Fitting a nanobody to a Bradyrhizobium DUF1488 protein

A methionine sat at the very tip of the target chain, offering a flexible, greasy side chain beside a helix with acidic and polar residues on its face. That was the site for a nanobody designed against a DUF1488 family protein from Bradyrhizobium sp. Every structure and binding outcome here was computed, and none was measured.

The target sequence: MLTAGQFQDYDFNRMVVRFTMKNDEASVACAISTDAMDALEGSSRTPPDQREQQFLRLLDRIETRAAQKFSAVELEGNPPGVILRAIDFRTPL

The starting nanobody: QVQLVESGGGLVQAGGSLRLSCAASGSTSSIRRSGWYRQAPGKQRELVAAILRAGYIDYADSVKGRFTLSRDNAKNTVYLQMNSLKPEDTAVYYCNVYLSSDYWGQGTQVTVSS

Computed backbone of the complex, before any changes:
Amino acid sequence: MLTAGQFQDYDFNRMVVRFTMKNDEASVACAISTDAMDALEGSSRTPPDQREQQFLRLLDRIETRAAQKFSAVELEGNPPGVILRAIDFRTPL
Amino acid sequence: QVQLVESGGGLVQAGGSLRLSCAASGSTSSIRRSGWYRQAPGKQRELVAAILRAGYIDYADSVKGRFTLSRDNAKNTVYLQMNSLKPEDTAVYYCNVYLSSDYWGQGTQVTVSS
Repeated sequence: MLTAGQFQDYDFNRMVVRFTMKNDEASVACAISTDAMDALEGSSRTPPDQREQQFLRLLDRIETRAAQKFSAVELEGNPPGVILRAIDFRTPL
Repeated sequence: QVQLVESGGGLVQAGGSLRLSCAASGSTSSIRRSGWYRQAPGKQRELVAAILRAGYIDYADSVKGRFTLSRDNAKNTVYLQMNSLKPEDTAVYYCNVYLSSDYWGQGTQVTVSS
């Protein structure tokens, strides 16, 4: 199970916050889009310098969704990891 | 700084049940994950079940449908109900919590005889 989400940085060019999670002793590269974080808080255009604090406020939800996608083997990126987008927090039709 | 007290292990025949308990004390409001690991002789320690602070629970494939993890936040205690026990479930079971680092219980032996 993925746990221990830790903020890494804000990637302005890709509009994502990068973070790491642990699967036992292994580190897993993760990212969440700024759109997803804003949608979770009902906000828009959160300033870049507040993205770490925003991530920390949402950490429980971010960890939960990342753990679910990892358990379902929904990996992407290079190296393969978990990428969270707004769709990952919406109820399917 | 968390202290963990485990209980509930023992010897049981295959098909039987045991219930493990892990009571946490100290800085328990900061716990982000609680759960159980196990280590059989000659094997690496493996995750059995864990619950995140927000309530998401995951299990190892080998125990799904047989083991149930639950949490009592008022008592700062997690429980592992182990049903339909098999000889391959024989191991030392460790309570684990994560805050900023991992904290481990002393371990409790579970032995399942055929």

Residues are numbered sequentially along each chain, without an antibody numbering scheme. In the starting model, the nanobody's Leu47, Ala50, Leu52, Tyr56 and Asp58 gathered around the target's Met1. Its Arg32 and Arg53 paired with Glu63 and Asp60 on the target helix, while Arg33 and Tyr98 met the target's opening loop. Each candidate was built from the best design so far, called the reference, and compared with it.

The first candidate combined Arg32Thr in CDR1 with Arg53Lys and Tyr56Val in CDR2. Against the reference, the predicted advantage lay with the reference by a wide margin. Arg32 had formed a salt bridge with the target's Glu63 and a hydrogen bond to the backbone of Gly5. Arg53 had paired with Asp60, and Tyr56 had lain across Met1, Thr64, Ala67 and Gln68. The candidate could not be placed reliably on the target. Lysine kept the charge, whereas threonine and valine gave up much of the original reach, but no single edit could be blamed.

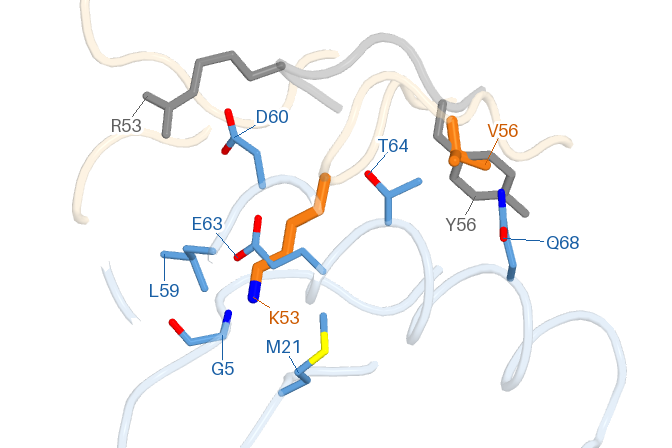
Tyr56Val and Arg53Lys laid onto the earlier pose near the target's Asp60, Thr64 and Gln68, with old side chains gray, new ones orange and target residues blue. Throughout, dashed lines are the polar contacts of just the one model drawn; the discussion ignores those that don't recur across predictions.

Introducing Leu52Phe into CDR2 sharply decreased the predicted affinity. The leucine had nestled against the target's Met1, Glu63 and Thr64, where the opening loop met the helix. Phenylalanine is also hydrophobic, but larger and more rigid, and with it no dependable pose emerged. Perhaps the ring could not be accommodated among the neighbors it had in this design.

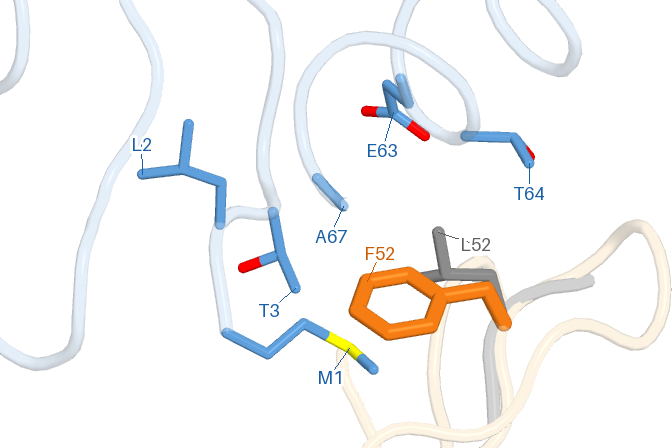
Leu52Phe laid onto the earlier pose, beside the target's Met1, Glu63 and Thr64.

Once Tyr56Leu was made, the modelled interaction was badly undermined. The tyrosine had spread from the target's Met1 to Thr64, Ala67 and Gln68, and the leucine version had no trustworthy placement. Hydrophobicity alone seemed insufficient here, possibly because leucine lacks both the broad, flat ring and the polar tip.

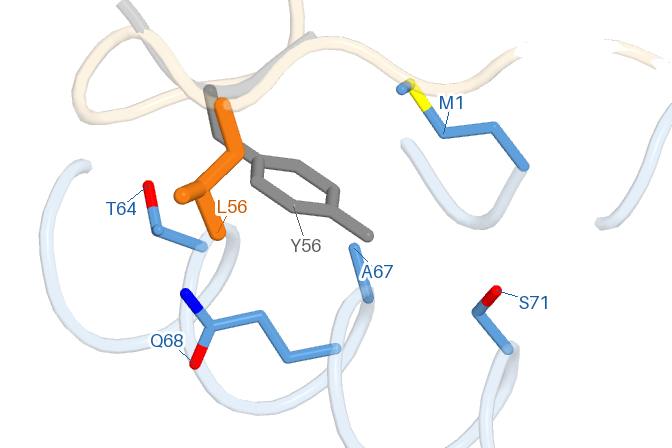
Tyr56Leu laid onto the earlier pose, with the target's Met1, Thr64, Ala67 and Gln68.

The nanobody was next changed by Arg32His, and what followed was a severe predicted impairment. Arginine's long, positively charged side chain had let it engage both the target's Glu63 and the Gly5 backbone. Histidine is shorter and mostly uncharged at neutral pH, so it probably could not do both jobs, though the pose was too uncertain to check.

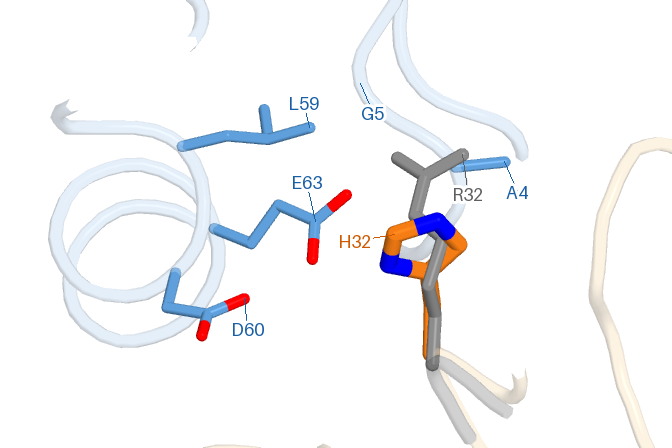
Arg32His, near the target's Gly5, Leu59 and Glu63.

For the nanobody carrying Asp58Glu in CDR2, the computed association was favored over the reference. The aspartate had rested against the target's Met1 and hydrogen-bonded to Ser71. Glutamate kept the Met1 contact but showed no such bond in this model. Its extra methylene might have suited the methionine better, but the contacts did not explain the gain. This candidate became the reference, and Glu58 was carried forward.

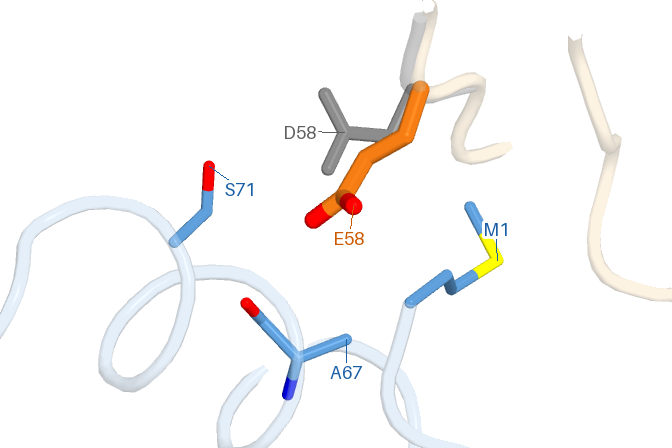
Asp58Glu, with the target's Met1, Ala67 and Ser71.

Three CDR2 edits then came together: Leu52Ser, Tyr56Arg and Ile57Thr. The change was predicted to hurt binding greatly. In the new reference, Leu52 leaned on the target's Met1, Tyr56 covered Met1 and the nearby helix, and Ile57 only grazed Met1. All three replacements were more polar, and the candidate found no convincing position. Stripping the nonpolar surroundings from the methionine was a plausible cause, although the individual edits could not be separated.

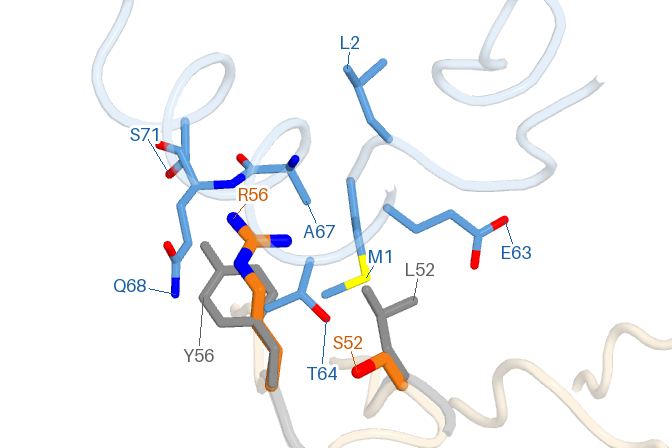
Tyr56Arg and Leu52Ser laid onto the earlier pose, near the target's Met1, Thr64 and Ala67.

Leu52Phe was tried again, now alongside Glu58, and the predicted advantage went heavily to the reference. The leucine's contact with the target's Met1 gave way to another unreliable pose. Lengthening the acidic side chain at position 58 had evidently not been enough to accommodate the ring.

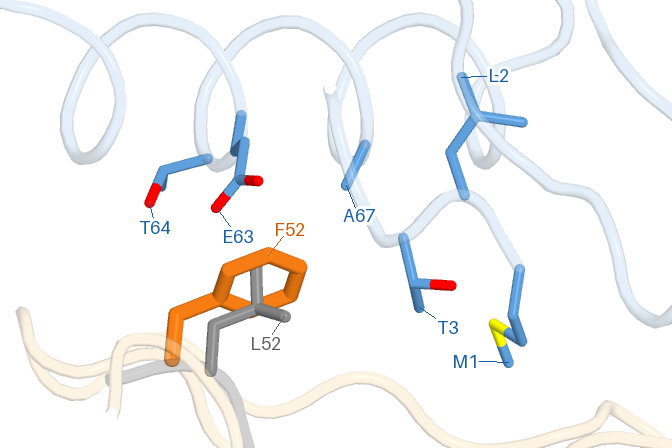
Leu52Phe, among the target's Met1, Thr3, Glu63 and Thr64.

Introducing Tyr98Trp into CDR3 left the predicted affinity about the same. Both aromatic side chains sat against the target's Ala4, so the larger ring found no new partner. Elsewhere, a hydrogen bond from the nanobody's Tyr37 to the target's Asp24 disappeared. The position appeared to tolerate either ring, and the reference kept its tyrosine.

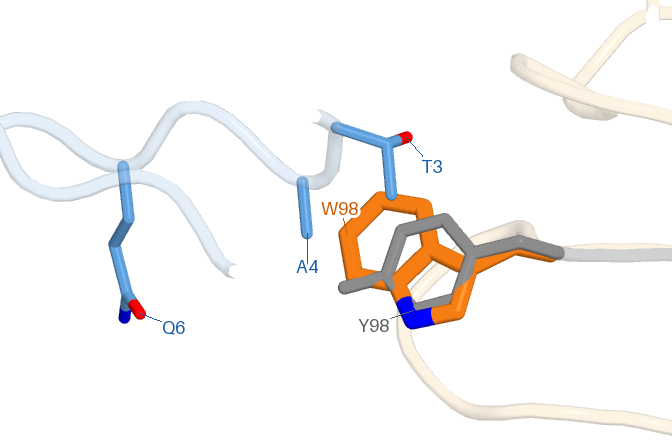
Tyr98Trp, beside the target's Thr3, Ala4 and Gln6.

Once Tyr56Arg was made by itself, the computed interaction was seriously weakened. Arginine had ample length, but it put a flexible, charged group where the ring had covered the target's Met1, Thr64, Ala67 and Gln68, none of which has an acidic side chain. No credible pose remained. As with leucine, the loss of the ring was a likely reason.

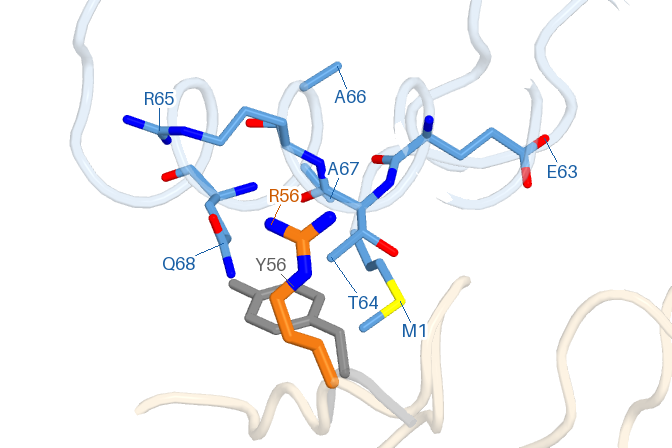
Tyr56Arg laid onto the earlier pose, with the target's Met1, Thr64, Ala67 and Gln68.

CDR1 was then changed by Arg33Leu, and the prediction was a clear impairment. In the reference, Arg33 lay against the target's Thr3. Leucine kept that contact and also reached Met1. Elsewhere, the nanobody's Ala54 met Asp60, Glu58 hydrogen-bonded to Ser71, and Tyr98 touched Lys22. These additions did not account for the setback, a reminder that a busier interface need not be a better one.

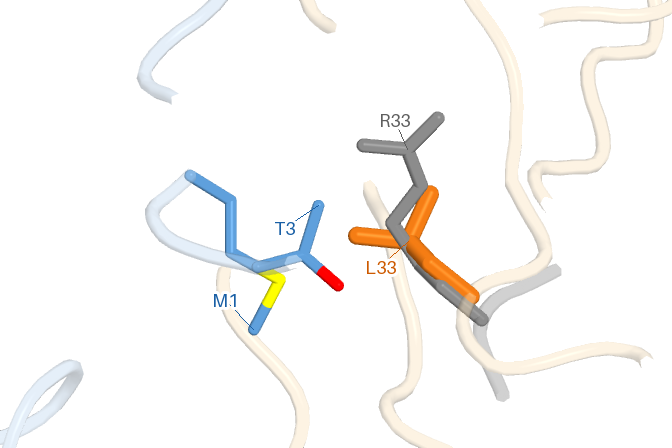
Arg33Leu, next to the target's Met1 and Thr3.

For the nanobody carrying Arg32Trp, the predicted association was strongly disfavored relative to the reference. Tryptophan is large and can donate a hydrogen bond, but it has no charge to offer the target's Glu63. With the arginine's links to Glu63 and Gly5 removed, the placement became uncertain. Together with the threonine and histidine versions, this suggested that the position needed charge and reach, and that bulk was no substitute.

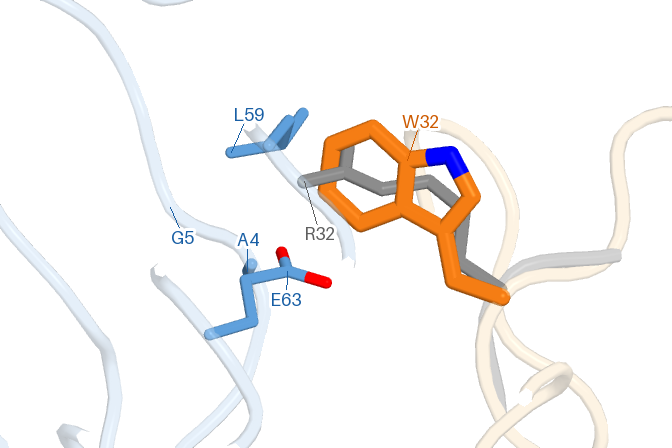
Arg32Trp laid onto the earlier pose, near the target's Gly5, Leu59 and Glu63.

The Tyr56Met change was predicted to hurt binding badly. Methionine is flexible and nonpolar, a reasonable partner in principle for the target's Met1, yet the candidate had no reliable pose. A slender chain presumably could not replace the tyrosine's spread over Thr64, Ala67 and Gln68. Like valine, leucine and arginine, it lacked an aromatic ring.

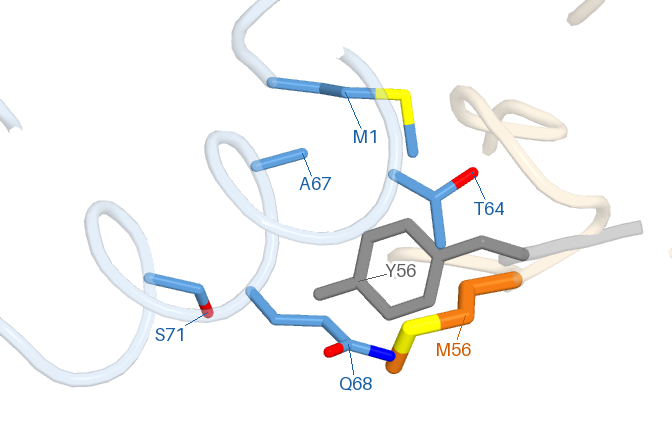
Tyr56Met laid onto the earlier pose, with the target's Met1, Thr64, Ala67 and Gln68.

The next candidate edited all three CDRs, with Arg33Gly, Leu52Phe and Tyr98Trp. Here the predicted advantage went to the candidate by a wide margin. Gly33 gave up the contact with the target's Thr3 and had no lasting partner. Phe52 lay along the helix at Glu63, Thr64 and Ala67, where the reference's leucine had contacted Met1. Trp98 kept Ala4, added Thr3 and hydrogen-bonded to Glu63.

The rest of the interface shifted too. The nanobody's Arg32 now pressed against Leu59 and Glu63, and its framework residue Arg45 formed a salt bridge with the target's Glu25. Ala50 and Tyr56 let go of Met1, and the bond from Tyr37 to Asp24 was lost.

Phe52 alone had fared poorly twice, and Trp98 alone had been neutral, so the edits evidently depended on one another. One inference was that removing the Arg33 side chain made room for the larger rings to settle. Gly33 was never tested alone, however, and the credit belonged to the combination. All three edits entered the new reference.

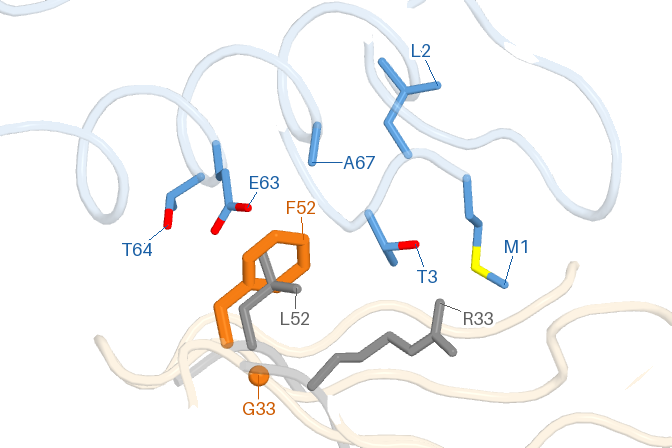
Leu52Phe and Arg33Gly, with the target's Met1, Thr3, Glu63, Thr64 and Ala67.

Introducing Phe52Met into this design greatly decreased the predicted affinity. Methionine kept the contact with the target's Glu63 and picked up Met1, but lost Thr64 and Ala67. The nanobody's Ala50 and Tyr56 returned to Met1, and Tyr56 also met Ala67. With Gly33 and Trp98 in place, a ring lying along the helix seemed to be worth more than extra contact with the target's methionine.

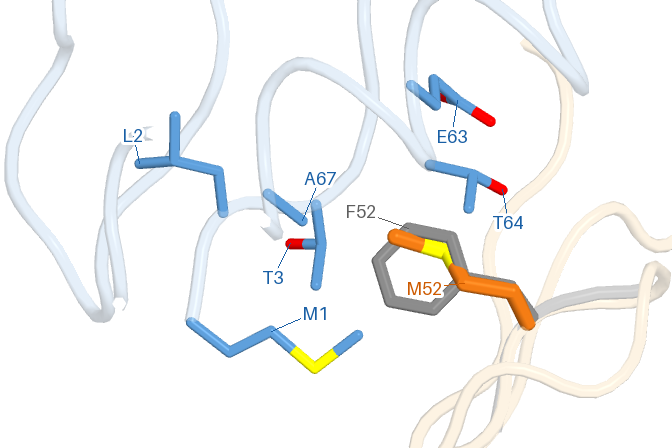
Phe52Met, between the target's Met1 and its Glu63, Thr64 and Ala67.

Once Phe52Ile, Tyr59Gln and Trp98Asp were made together, the modelled interaction was deeply undermined. Phe52 had covered the target helix, Tyr59 in CDR2 had only brushed Met1, and Trp98 had joined Thr3 and Ala4 to Glu63. The candidate could not be positioned with any assurance. It had lost these rings and might have put a negative charge near Glu63, but the damage could not be assigned to one edit.

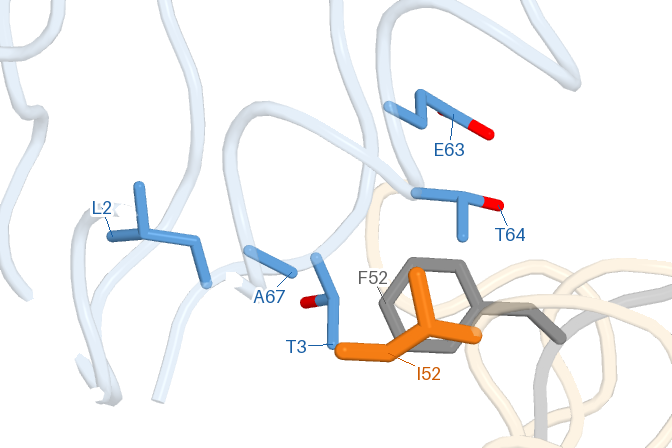
Phe52Ile laid onto the earlier pose, near the target's Glu63, Thr64 and Ala67.

CDR1 was changed by Ser29Phe, and a large predicted impairment followed. Neither the serine nor the phenylalanine kept up any contact with the target, yet the salt bridge between the nanobody's Arg45 and the target's Glu25 vanished. A bulky residue might have altered the loop or the way the nanobody sat, but the local contacts offered no explanation.

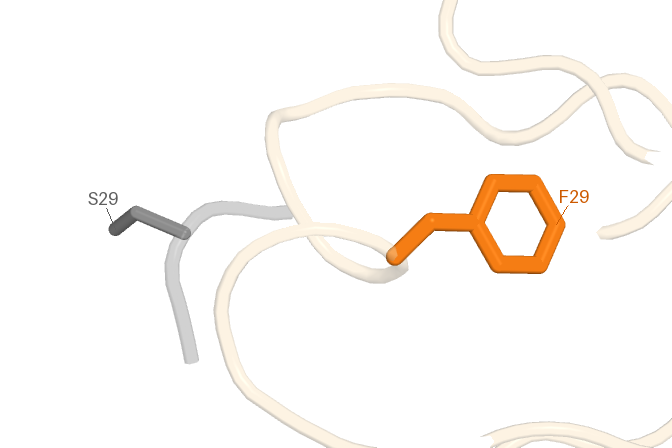
Ser29Phe with the old nanobody laid onto the new pose, and no target residue close enough to be drawn.

The best design overall carried Arg33Gly, Leu52Phe, Asp58Glu and Tyr98Trp. It was predicted to bind far better than the starting nanobody, and its interface was modelled with confidence.

The final nanobody: QVQLVESGGGLVQAGGSLRLSCAASGSTSSIRGSGWYRQAPGKQRELVAAIFRAGYIEYADSVKGRFTLSRDNAKNTVYLQMNSLKPEDTAVYYCNVWLSSDYWGQGTQVTVSS

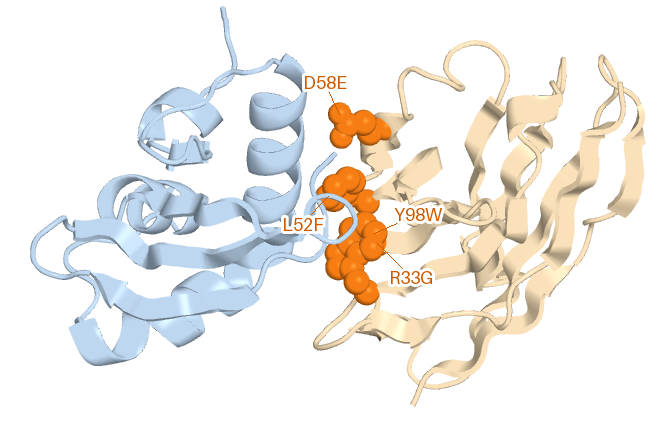
The whole final complex, with the target pale blue, the nanobody pale orange and the side chains that differ from the start shown as orange spheres.

For this target, the predictions favored positive charge and aromatic rings along the helix. The nanobody's Arg32 reached both Glu63 and the Gly5 backbone, while Tyr56 covered Thr64 and Gln68, and neither tolerated any replacement tried. Phe52 on the helix and Trp98 between the opening loop and Glu63 were favored as a set with glycine at position 33. Glutamate was preferred to aspartate at position 58, where it finally met both Met1 and Ser71.

Around that core, the final model paired the nanobody's Arg53, Arg45 and Asp102 with the target's Asp60, Glu25 and Lys22, respectively. Leu47 rested against Met1 and made a backbone hydrogen bond to Asp24. None of these supporting positions was tested alone.

The predictions argued against shorter or uncharged side chains at position 32, nonaromatic ones at 56, leucine at 33 and phenylalanine at 29. Position 52 depended on its company: phenylalanine was disfavored when introduced alone, but beside Gly33 and Trp98 it was strongly preferred to methionine.